User: The target is an HPr domain-containing protein from Eubacteriales.

Target sequence: MHKLKICFRQPEDITEFVDIVNQFEYDVDLKSGKNIVDAKSLLGVIAISKADGVELVIHSDECQELLDRLQSYARDRKIA

Starting nanobody, numbered sequentially: QVQLVESGGGLVQAGGSLRLSCAASGFTSDELLVRWYRQAPGKEREWVAAIFWIIGSTYYADSVKGRFTISRDNAKNTVYLQMNSLKPEDTAVYYCNVNEFRGGRLINDYWGQGTQVTVSA

The two are predicted to dock like this:
Amino acid sequence: MHKLKICFRQPEDITEFVDIVNQFEYDVDLKSGKNIVDAKSLLGVIAISKADGVELVIHSDECQELLDRLQSYARDRKIA
Amino acid sequence: QVQLVESGGGLVQAGGSLRLSCAASGFTSDELLVRWYRQAPGKEREWVAAIFWIIGSTYYADSVKGRFTISRDNAKNTVYLQMNSLKPEDTAVYYCNVNEFRGGRLINDYWGQGTQVTVSA
Repeated sequence: MHKLKICFRQPEDITEFVDIVNQFEYDVDLKSGKNIVDAKSLLGVIAISKADGVELVIHSDECQELLDRLQSYARDRKIA
Repeated sequence: QVQLVESGGGLVQAGGSLRLSCAASGFTSDELLVRWYRQAPGKEREWVAAIFWIIGSTYYADSVKGRFTISRDNAKNTVYLQMNSLKPEDTAVYYCNVNEFRGGRLINDYWGQGTQVTVSA
């Protein structure tokens, strides 16, 4: 299980993120405090996307390709 | 069948206002991302504003923030771009774009024909 803090800066970040995550078979969640949504659900991701401290949770030990694809949404001091 | 019909373009003096409409029909999903783009002659097409249809979250390019407002009318399946305090640099063809999703997957990408906005000094 891998965790990554993420940030959505523009609407394409959200739609592209969901599209990327849907290309992988393992489960992926977004978490902000007590709120958890399925990262494969566009409406769920939109609903949580403006929250601070959004964290991606990947339920696989072998997820390097997904991590590589998601780098543009990571690596920011304010990544949610 | 999906149809996008843009309207509301025209000629206006600097400082004036226009409201563009994008009437959209035939979609089978409510997971829609609706965007306005614009393209001036000899320049690359530039994103202007966006709205997620159901949630209503809105986004704006820095160059139009505070002057333009994107909104929707669910009953008419129409998205509006209210353009205030127009400047000559806002002169462009404005395009409506709709991305339709189902189950989080992009299933359709539609573009309107564009509507001309001309802002005179």

Advisor: All structures here are computed, and each effect comes from comparing predicted interfaces rather than from measurement.

User: Would F101L+G104N strengthen the binder's grip on the target?

Advisor: Yes, predicted binding strengthens. In the binder's CDR3, Phe101 lay against target Thr15 and Leu42, whereas Leu101 meets Leu42 and Leu43. Binder Gly104 only skimmed the surface, but Asn104 hydrogen-bonds to the backbone of target Lys40 and Leu42. An amide suits exposed backbone, though either edit could supply the gain. This becomes the current lead.

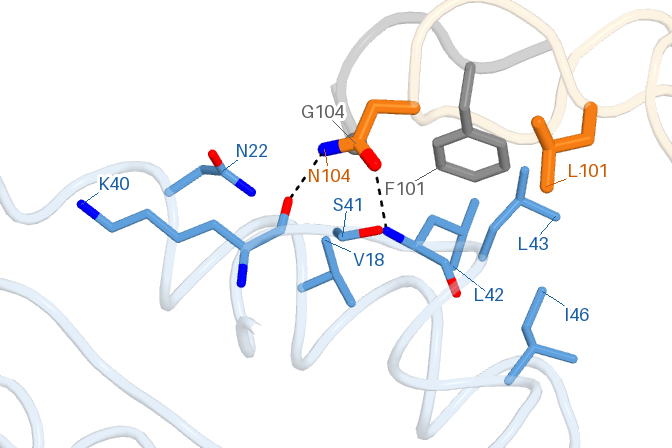
G104N+F101L near target Lys40, Leu42 and Leu43, with old side chains gray, new ones orange and target residues blue. These views use one predicted model apiece and draw its polar contacts as dashes; a bond that most other predictions lack is treated as absent in the text.

User: If we swap in L33W+I55H+R105I, does the binder hold on differently?

Advisor: Yes, its predicted hold is far weaker, with no reliable placement. Binder Leu33 in CDR1 touched target Pro11, Ile55 in CDR2 touched Ile46 and Ala47, and Arg105 in CDR3 grazed Leu42. Added bulk or polarity may disturb these nonpolar contacts.

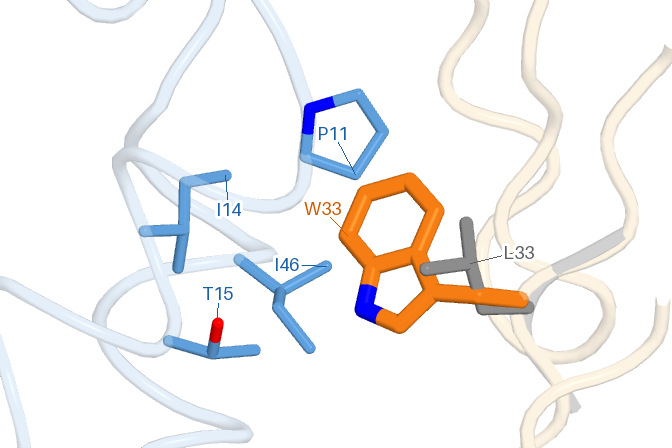
L33W, overlaid on the earlier pose, near target Pro11 and Ile14.

User: How would F52W+L106Q change the interaction?

Advisor: It would weaken it, the prediction suggests, and the pose becomes uncertain. Binder Phe52 in CDR2 rested on target Pro11 and Ile46, and Leu106 in CDR3 on Thr15. Tryptophan may be too large there, but glutamine could also be responsible.

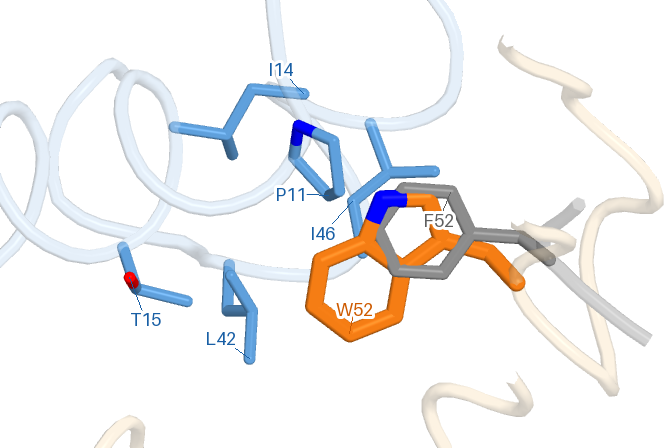
F52W near target Pro11, Ile14 and Ile46.

User: Is R35H+Y59D+L106W predicted to be the better binder?

Advisor: No, predicted far worse, with no settled pose. Binder Arg35 in CDR1 formed a salt bridge with target Glu12. Tyr59 in CDR2 touched target Gln10, Pro11, Ile14 and Lys50 and hydrogen-bonded to Ser49. The shorter replacements probably cannot reproduce this, and the binder's Thr15 contact changes too.

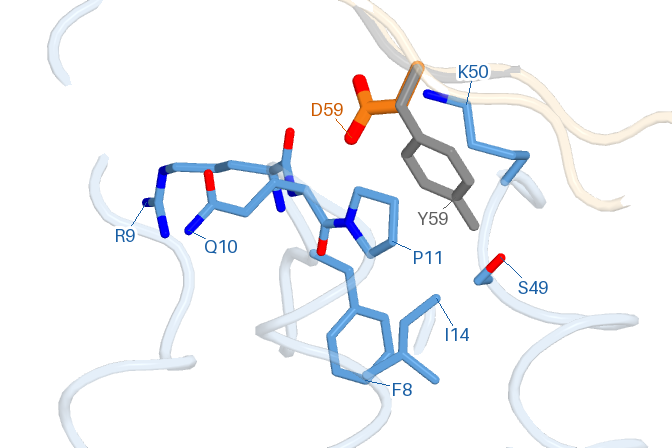
Y59D, overlaid on the earlier pose, near target Pro11, Ser49 and Lys50.

User: What's the binding outcome of L33P+A50F+S57D?

Advisor: A large predicted reduction, leaving the placement unclear. Binder Leu33 and CDR2's Ala50 both touched target Pro11, while CDR2's Ser57 brushed Ile46, Ser49 and Lys50. Proline could distort the binder's strand, and phenylalanine could crowd Pro11.

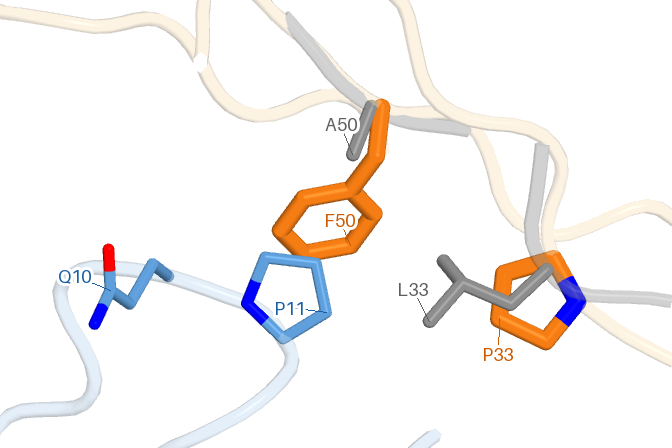
L33P+A50F, overlaid on the earlier pose, near target Gln10 and Pro11.

User: Would F52Y+Y59W+R105N tighten the grip?

Advisor: No, the predicted grip weakens, and no dependable pose emerges. Binder positions 52 and 59 stay aromatic but grow, so their fit around target Pro11 may depend on exact shape. Binder Arg105 made little contact, though its edit cannot be excluded.

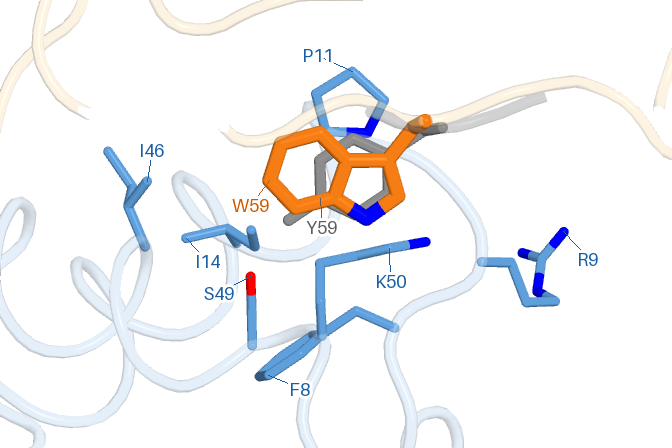
Y59W near target Pro11, Ile14 and Ser49.

User: With L106R, does the binder hold on differently?

Advisor: Yes, it is predicted to lose hold, and its position is unresolved. Binder Leu106 leaned on target Thr15. Arginine introduces a charge that may lack a partner in this arrangement.

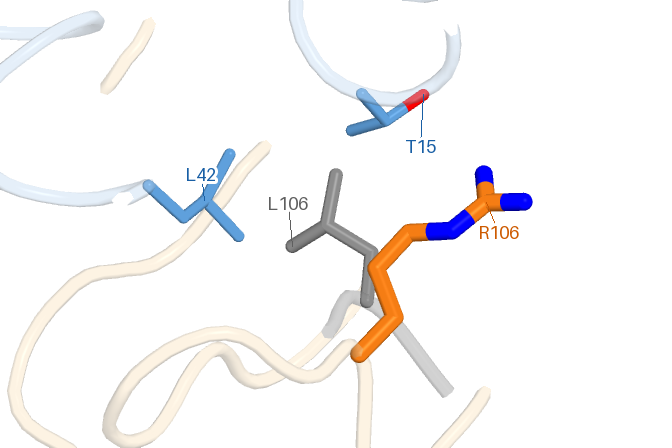
L106R near target Thr15 and Leu42.

User: How would I55V change the interaction?

Advisor: It is predicted to strengthen it. Binder Val55 keeps isoleucine's contacts with target Ile46 and Ala47 and adds Lys50. Binder Phe52 gains target Ile14, while Tyr59 gives up Lys50. Trimming one carbon may let CDR2 settle more comfortably while staying nonpolar. I55V joins the current lead.

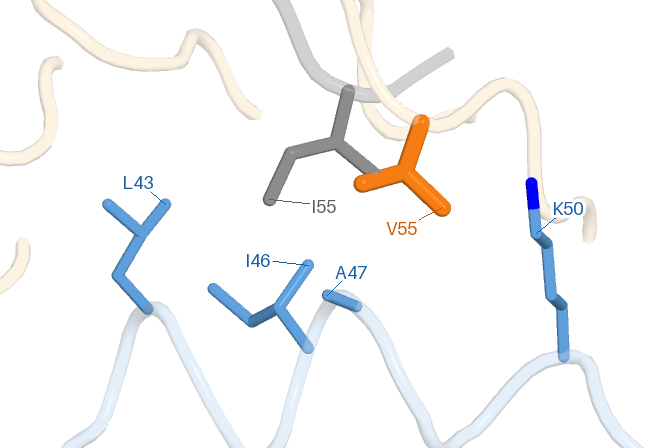
I55V near target Ile46, Ala47 and Lys50.

User: Is E31P+L33S+Y59I expected to bind better?

Advisor: No, it is predicted to be much worse, without a credible pose. Binder Glu31 in CDR1 hardly reached target Leu43 and Ile46, but Leu33 and Tyr59 both covered Pro11. Serine offers less nonpolar surface, and isoleucine lacks tyrosine's hydroxyl for bonding to target Ser49.

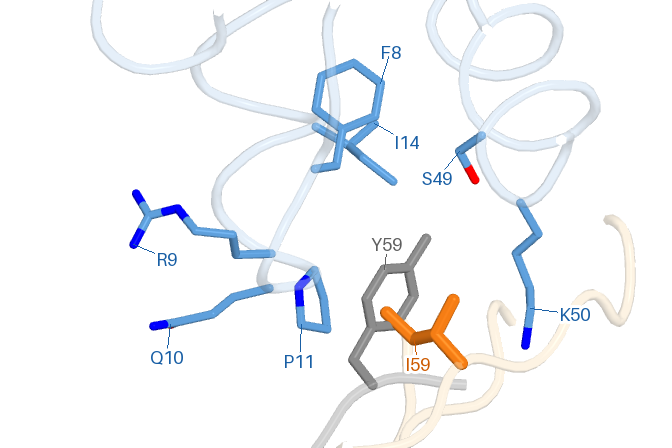
Y59I near target Gln10, Pro11 and Ser49.

User: What's the binding outcome of R35I?

Advisor: A steep predicted reduction, with no trustworthy placement. Isoleucine cannot form binder Arg35's salt bridge, which probably leaves the charge on target Glu12 without a partner.

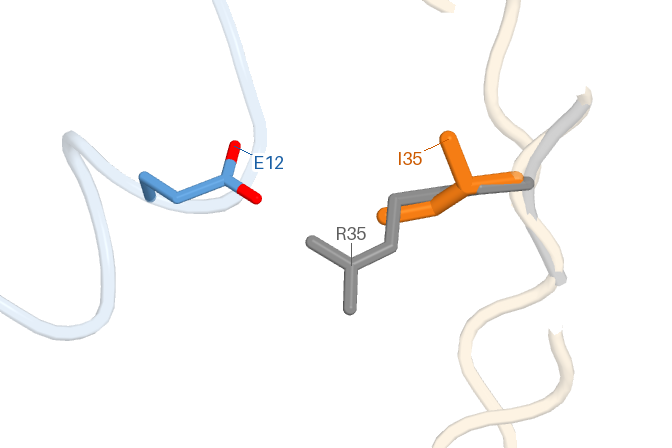
R35I, overlaid on the earlier pose, near target Glu12.

User: Would L101Y+N104K+L106I strengthen the grip?

Advisor: No, predicted binding falls sharply, and the pose is undetermined. Binder Leu101 met target Leu42 and Leu43, Asn104 bonded to the Lys40 and Leu42 backbone, and Leu106 touched Thr15. Losing the compact amide is one plausible cause among three CDR3 edits.

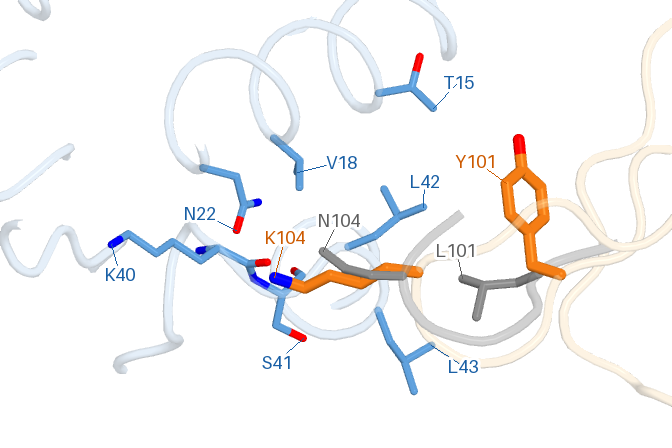
N104K+L101Y, overlaid on the earlier pose, near target Lys40, Leu42 and Leu43.

User: If we swap in L33Y+F52L+N104W, does the hold change?

Advisor: Yes, the modelled hold is far poorer, with no clear placement. The edits enlarge binder Leu33 beside target Pro11, remove the ring touching Pro11, Ile14 and Ile46, and replace the amide bonded to the target's backbone. Any could contribute.

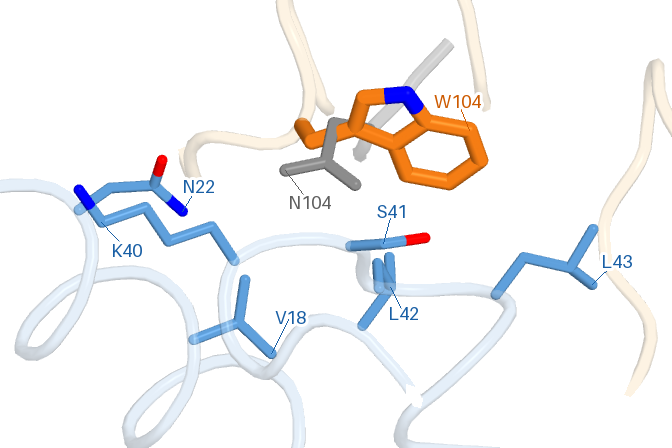
N104W near target Lys40, Ser41 and Leu42.

User: How would L106R change the interaction now that the binder has Val55?

Advisor: It would weaken it greatly, according to the prediction. Binder Arg106 touches target Thr15 as leucine did, but gains no salt bridge. Binder Leu101 loses target Leu43, and Asp30 picks it up. These small changes do not explain so large a drop.

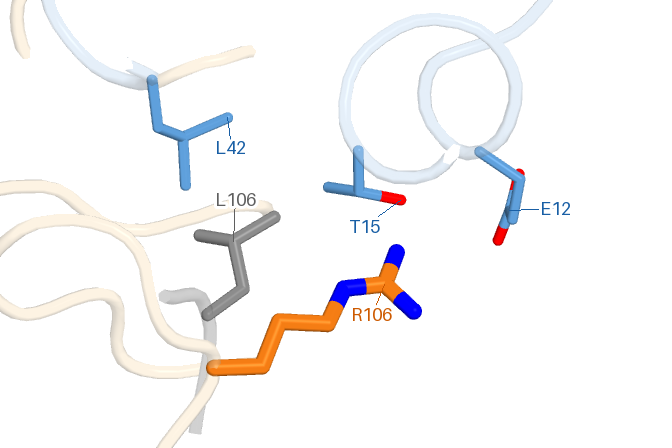
L106R near target Glu12, Thr15 and Leu42.

User: Is S57G+Y59F+L106N predicted to be better?

Advisor: No, predicted far worse, with an uncertain pose. Binder Ser57 touched target Lys50, and glycine may loosen CDR2. Phenylalanine lacks the hydroxyl binder Tyr59 could offer target Ser49, and Asn106 brings less nonpolar surface to target Thr15.

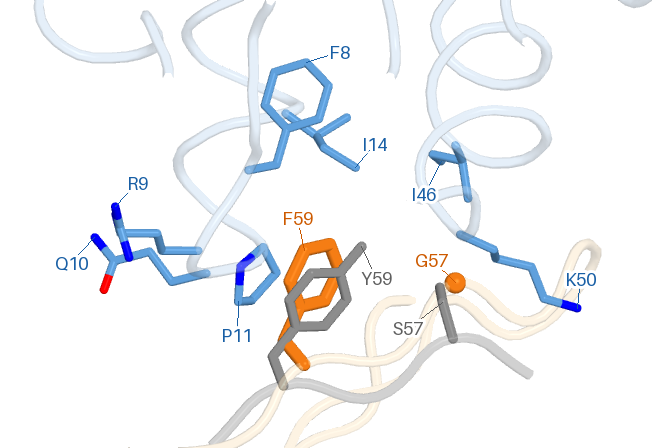
Y59F+S57G near target Pro11, Ile14 and Lys50.

User: What's the binding outcome of S57T+R105Q+L106D?

Advisor: A large predicted loss, with the binder not reliably placed. Threonine adds a branch beside target Lys50, while CDR3 loses a positive charge and gains a negative one. That may suit the target helix bearing Glu12, Glu16 and Asp19 poorly.

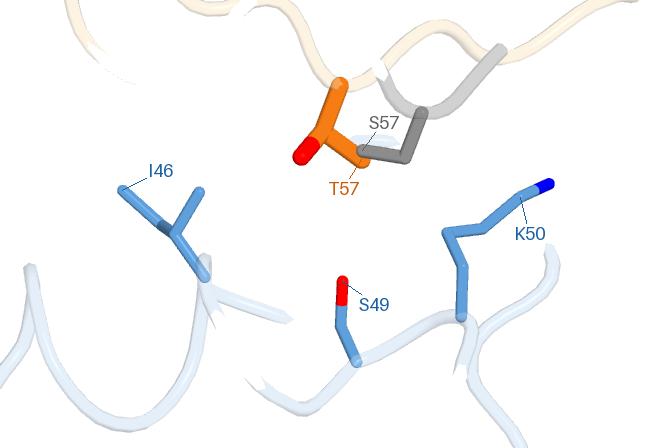
S57T near target Ile46, Ser49 and Lys50.

User: Would S57M improve the grip?

Advisor: No, the predicted grip is much weaker, and no firm pose results. Binder Ser57 sat against target Lys50, where a long methionine may not fit.

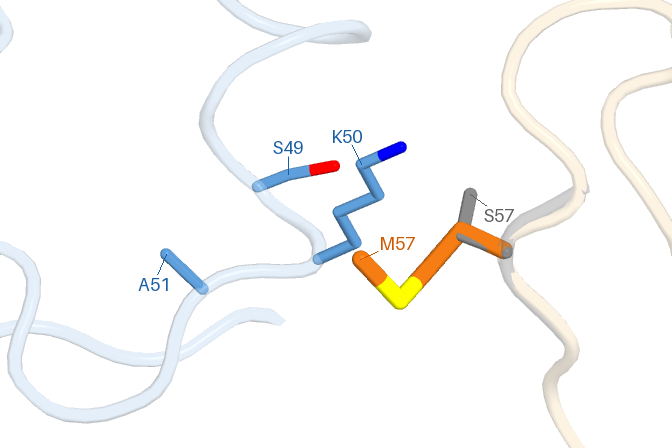
S57M, overlaid on the earlier pose, near target Ser49, Lys50 and Ala51.

User: With N99K, does the binder hold on differently?

Advisor: Yes, it is predicted to lose much of its hold, leaving the pose in doubt. Binder Asn99 in CDR3 had no consistent target contact, so lost contacts do not explain this. Lysine might repel the binder's own Arg35.

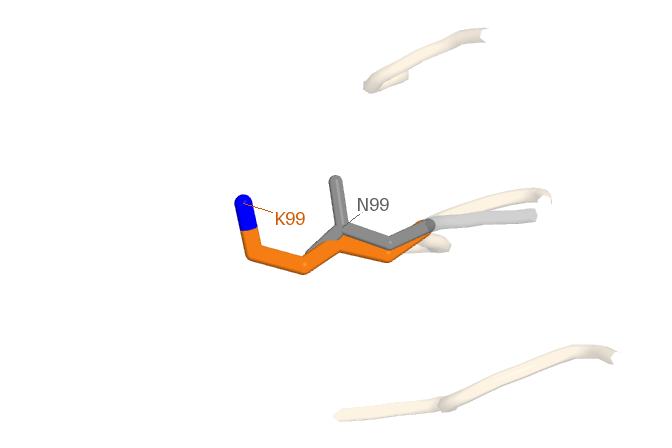
N99K, overlaid on the earlier pose, with no target residue close enough to draw.

User: How would R35I+N99K+L106R change the interaction?

Advisor: It is predicted to strengthen it, although each edit alone was far worse on the same design. The pose shifts. Binder Ile35 only grazes target Glu12, but Lys99 now lies against it and framework Tyr37 hydrogen-bonds to it. Binder Arg106 keeps target Thr15 and adds Asp19, including a backbone hydrogen bond. Meanwhile, binder Phe52 loses target Pro11, and Val55 loses Ala47 and Lys50.

Lys99 may take over Arg35's role as the positive charge near Glu12, with the shift bringing CDR3 to Asp19. All three edits enter the current lead.

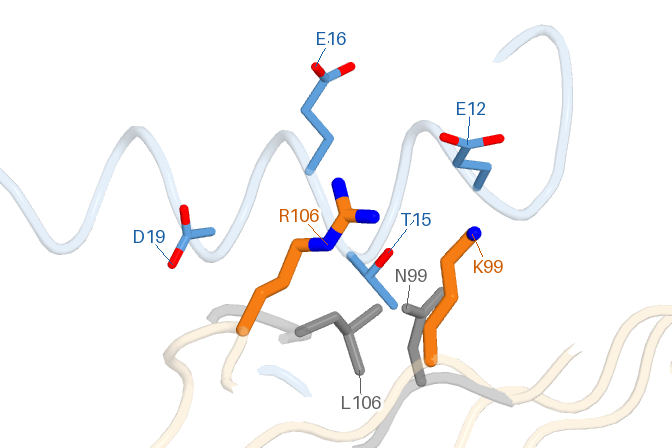
L106R+N99K near target Glu12, Thr15 and Asp19, with the old binder overlaid on the new pose.

User: Is F52K+R105N predicted to be the better binder?

Advisor: No, predicted far worse, with no convincing placement. Binder Phe52 covered target Ile14, Thr15 and Ile46, a largely nonpolar patch ill suited to lysine. Since the shift, binder Arg105 has touched target Asn22 and formed a salt bridge with Asp19, which neutral asparagine cannot do.

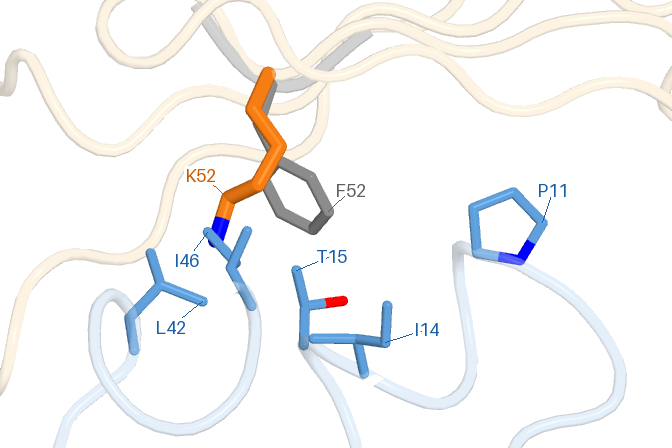
F52K, overlaid on the earlier pose, near target Ile14, Thr15 and Ile46.

User: Which design is best overall, and what does this target want?

Advisor: The best carries R35I+I55V+N99K+F101L+G104N+L106R. It is predicted to bind far better than the start, with moderate confidence in the interface.

Final sequence: QVQLVESGGGLVQAGGSLRLSCAASGFTSDELLVIWYRQAPGKEREWVAAIFWIVGSTYYADSVKGRFTISRDNAKNTVYLQMNSLKPEDTAVYYCNVKELRGNRRINDYWGQGTQVTVSA

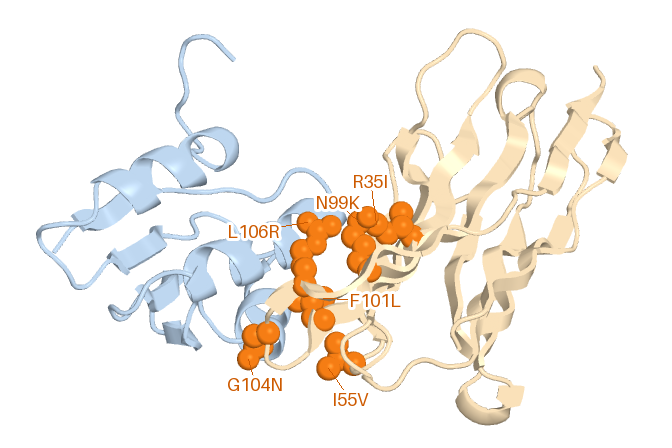
The final complex, with the target pale blue, the binder pale orange and side chains that differ from the start as orange spheres.

The predictions favor close nonpolar coverage of target Pro11, Ile14, Thr15, Leu42 and Ile46. The binder supplies it through Leu33, framework Trp47, small Ala50 and Val55, aromatic Phe52 and Tyr59, and Leu101. They also favor polar partners around that patch: binder Tyr59 for target Ser49, Asn104 for the Leu42 backbone, Tyr37 and Lys99 for Glu12, and Arg105 and Arg106 for Asp19.

They disfavor a long side chain at binder position 57. Variants replacing Leu33, Phe52 or Tyr59 also fared poorly, though always alongside other edits. Above all, they argue against leaving target Glu12 without a partner or moving positive charges piecemeal, since the edits at binder positions 35, 99 and 106 helped as a set but hurt singly.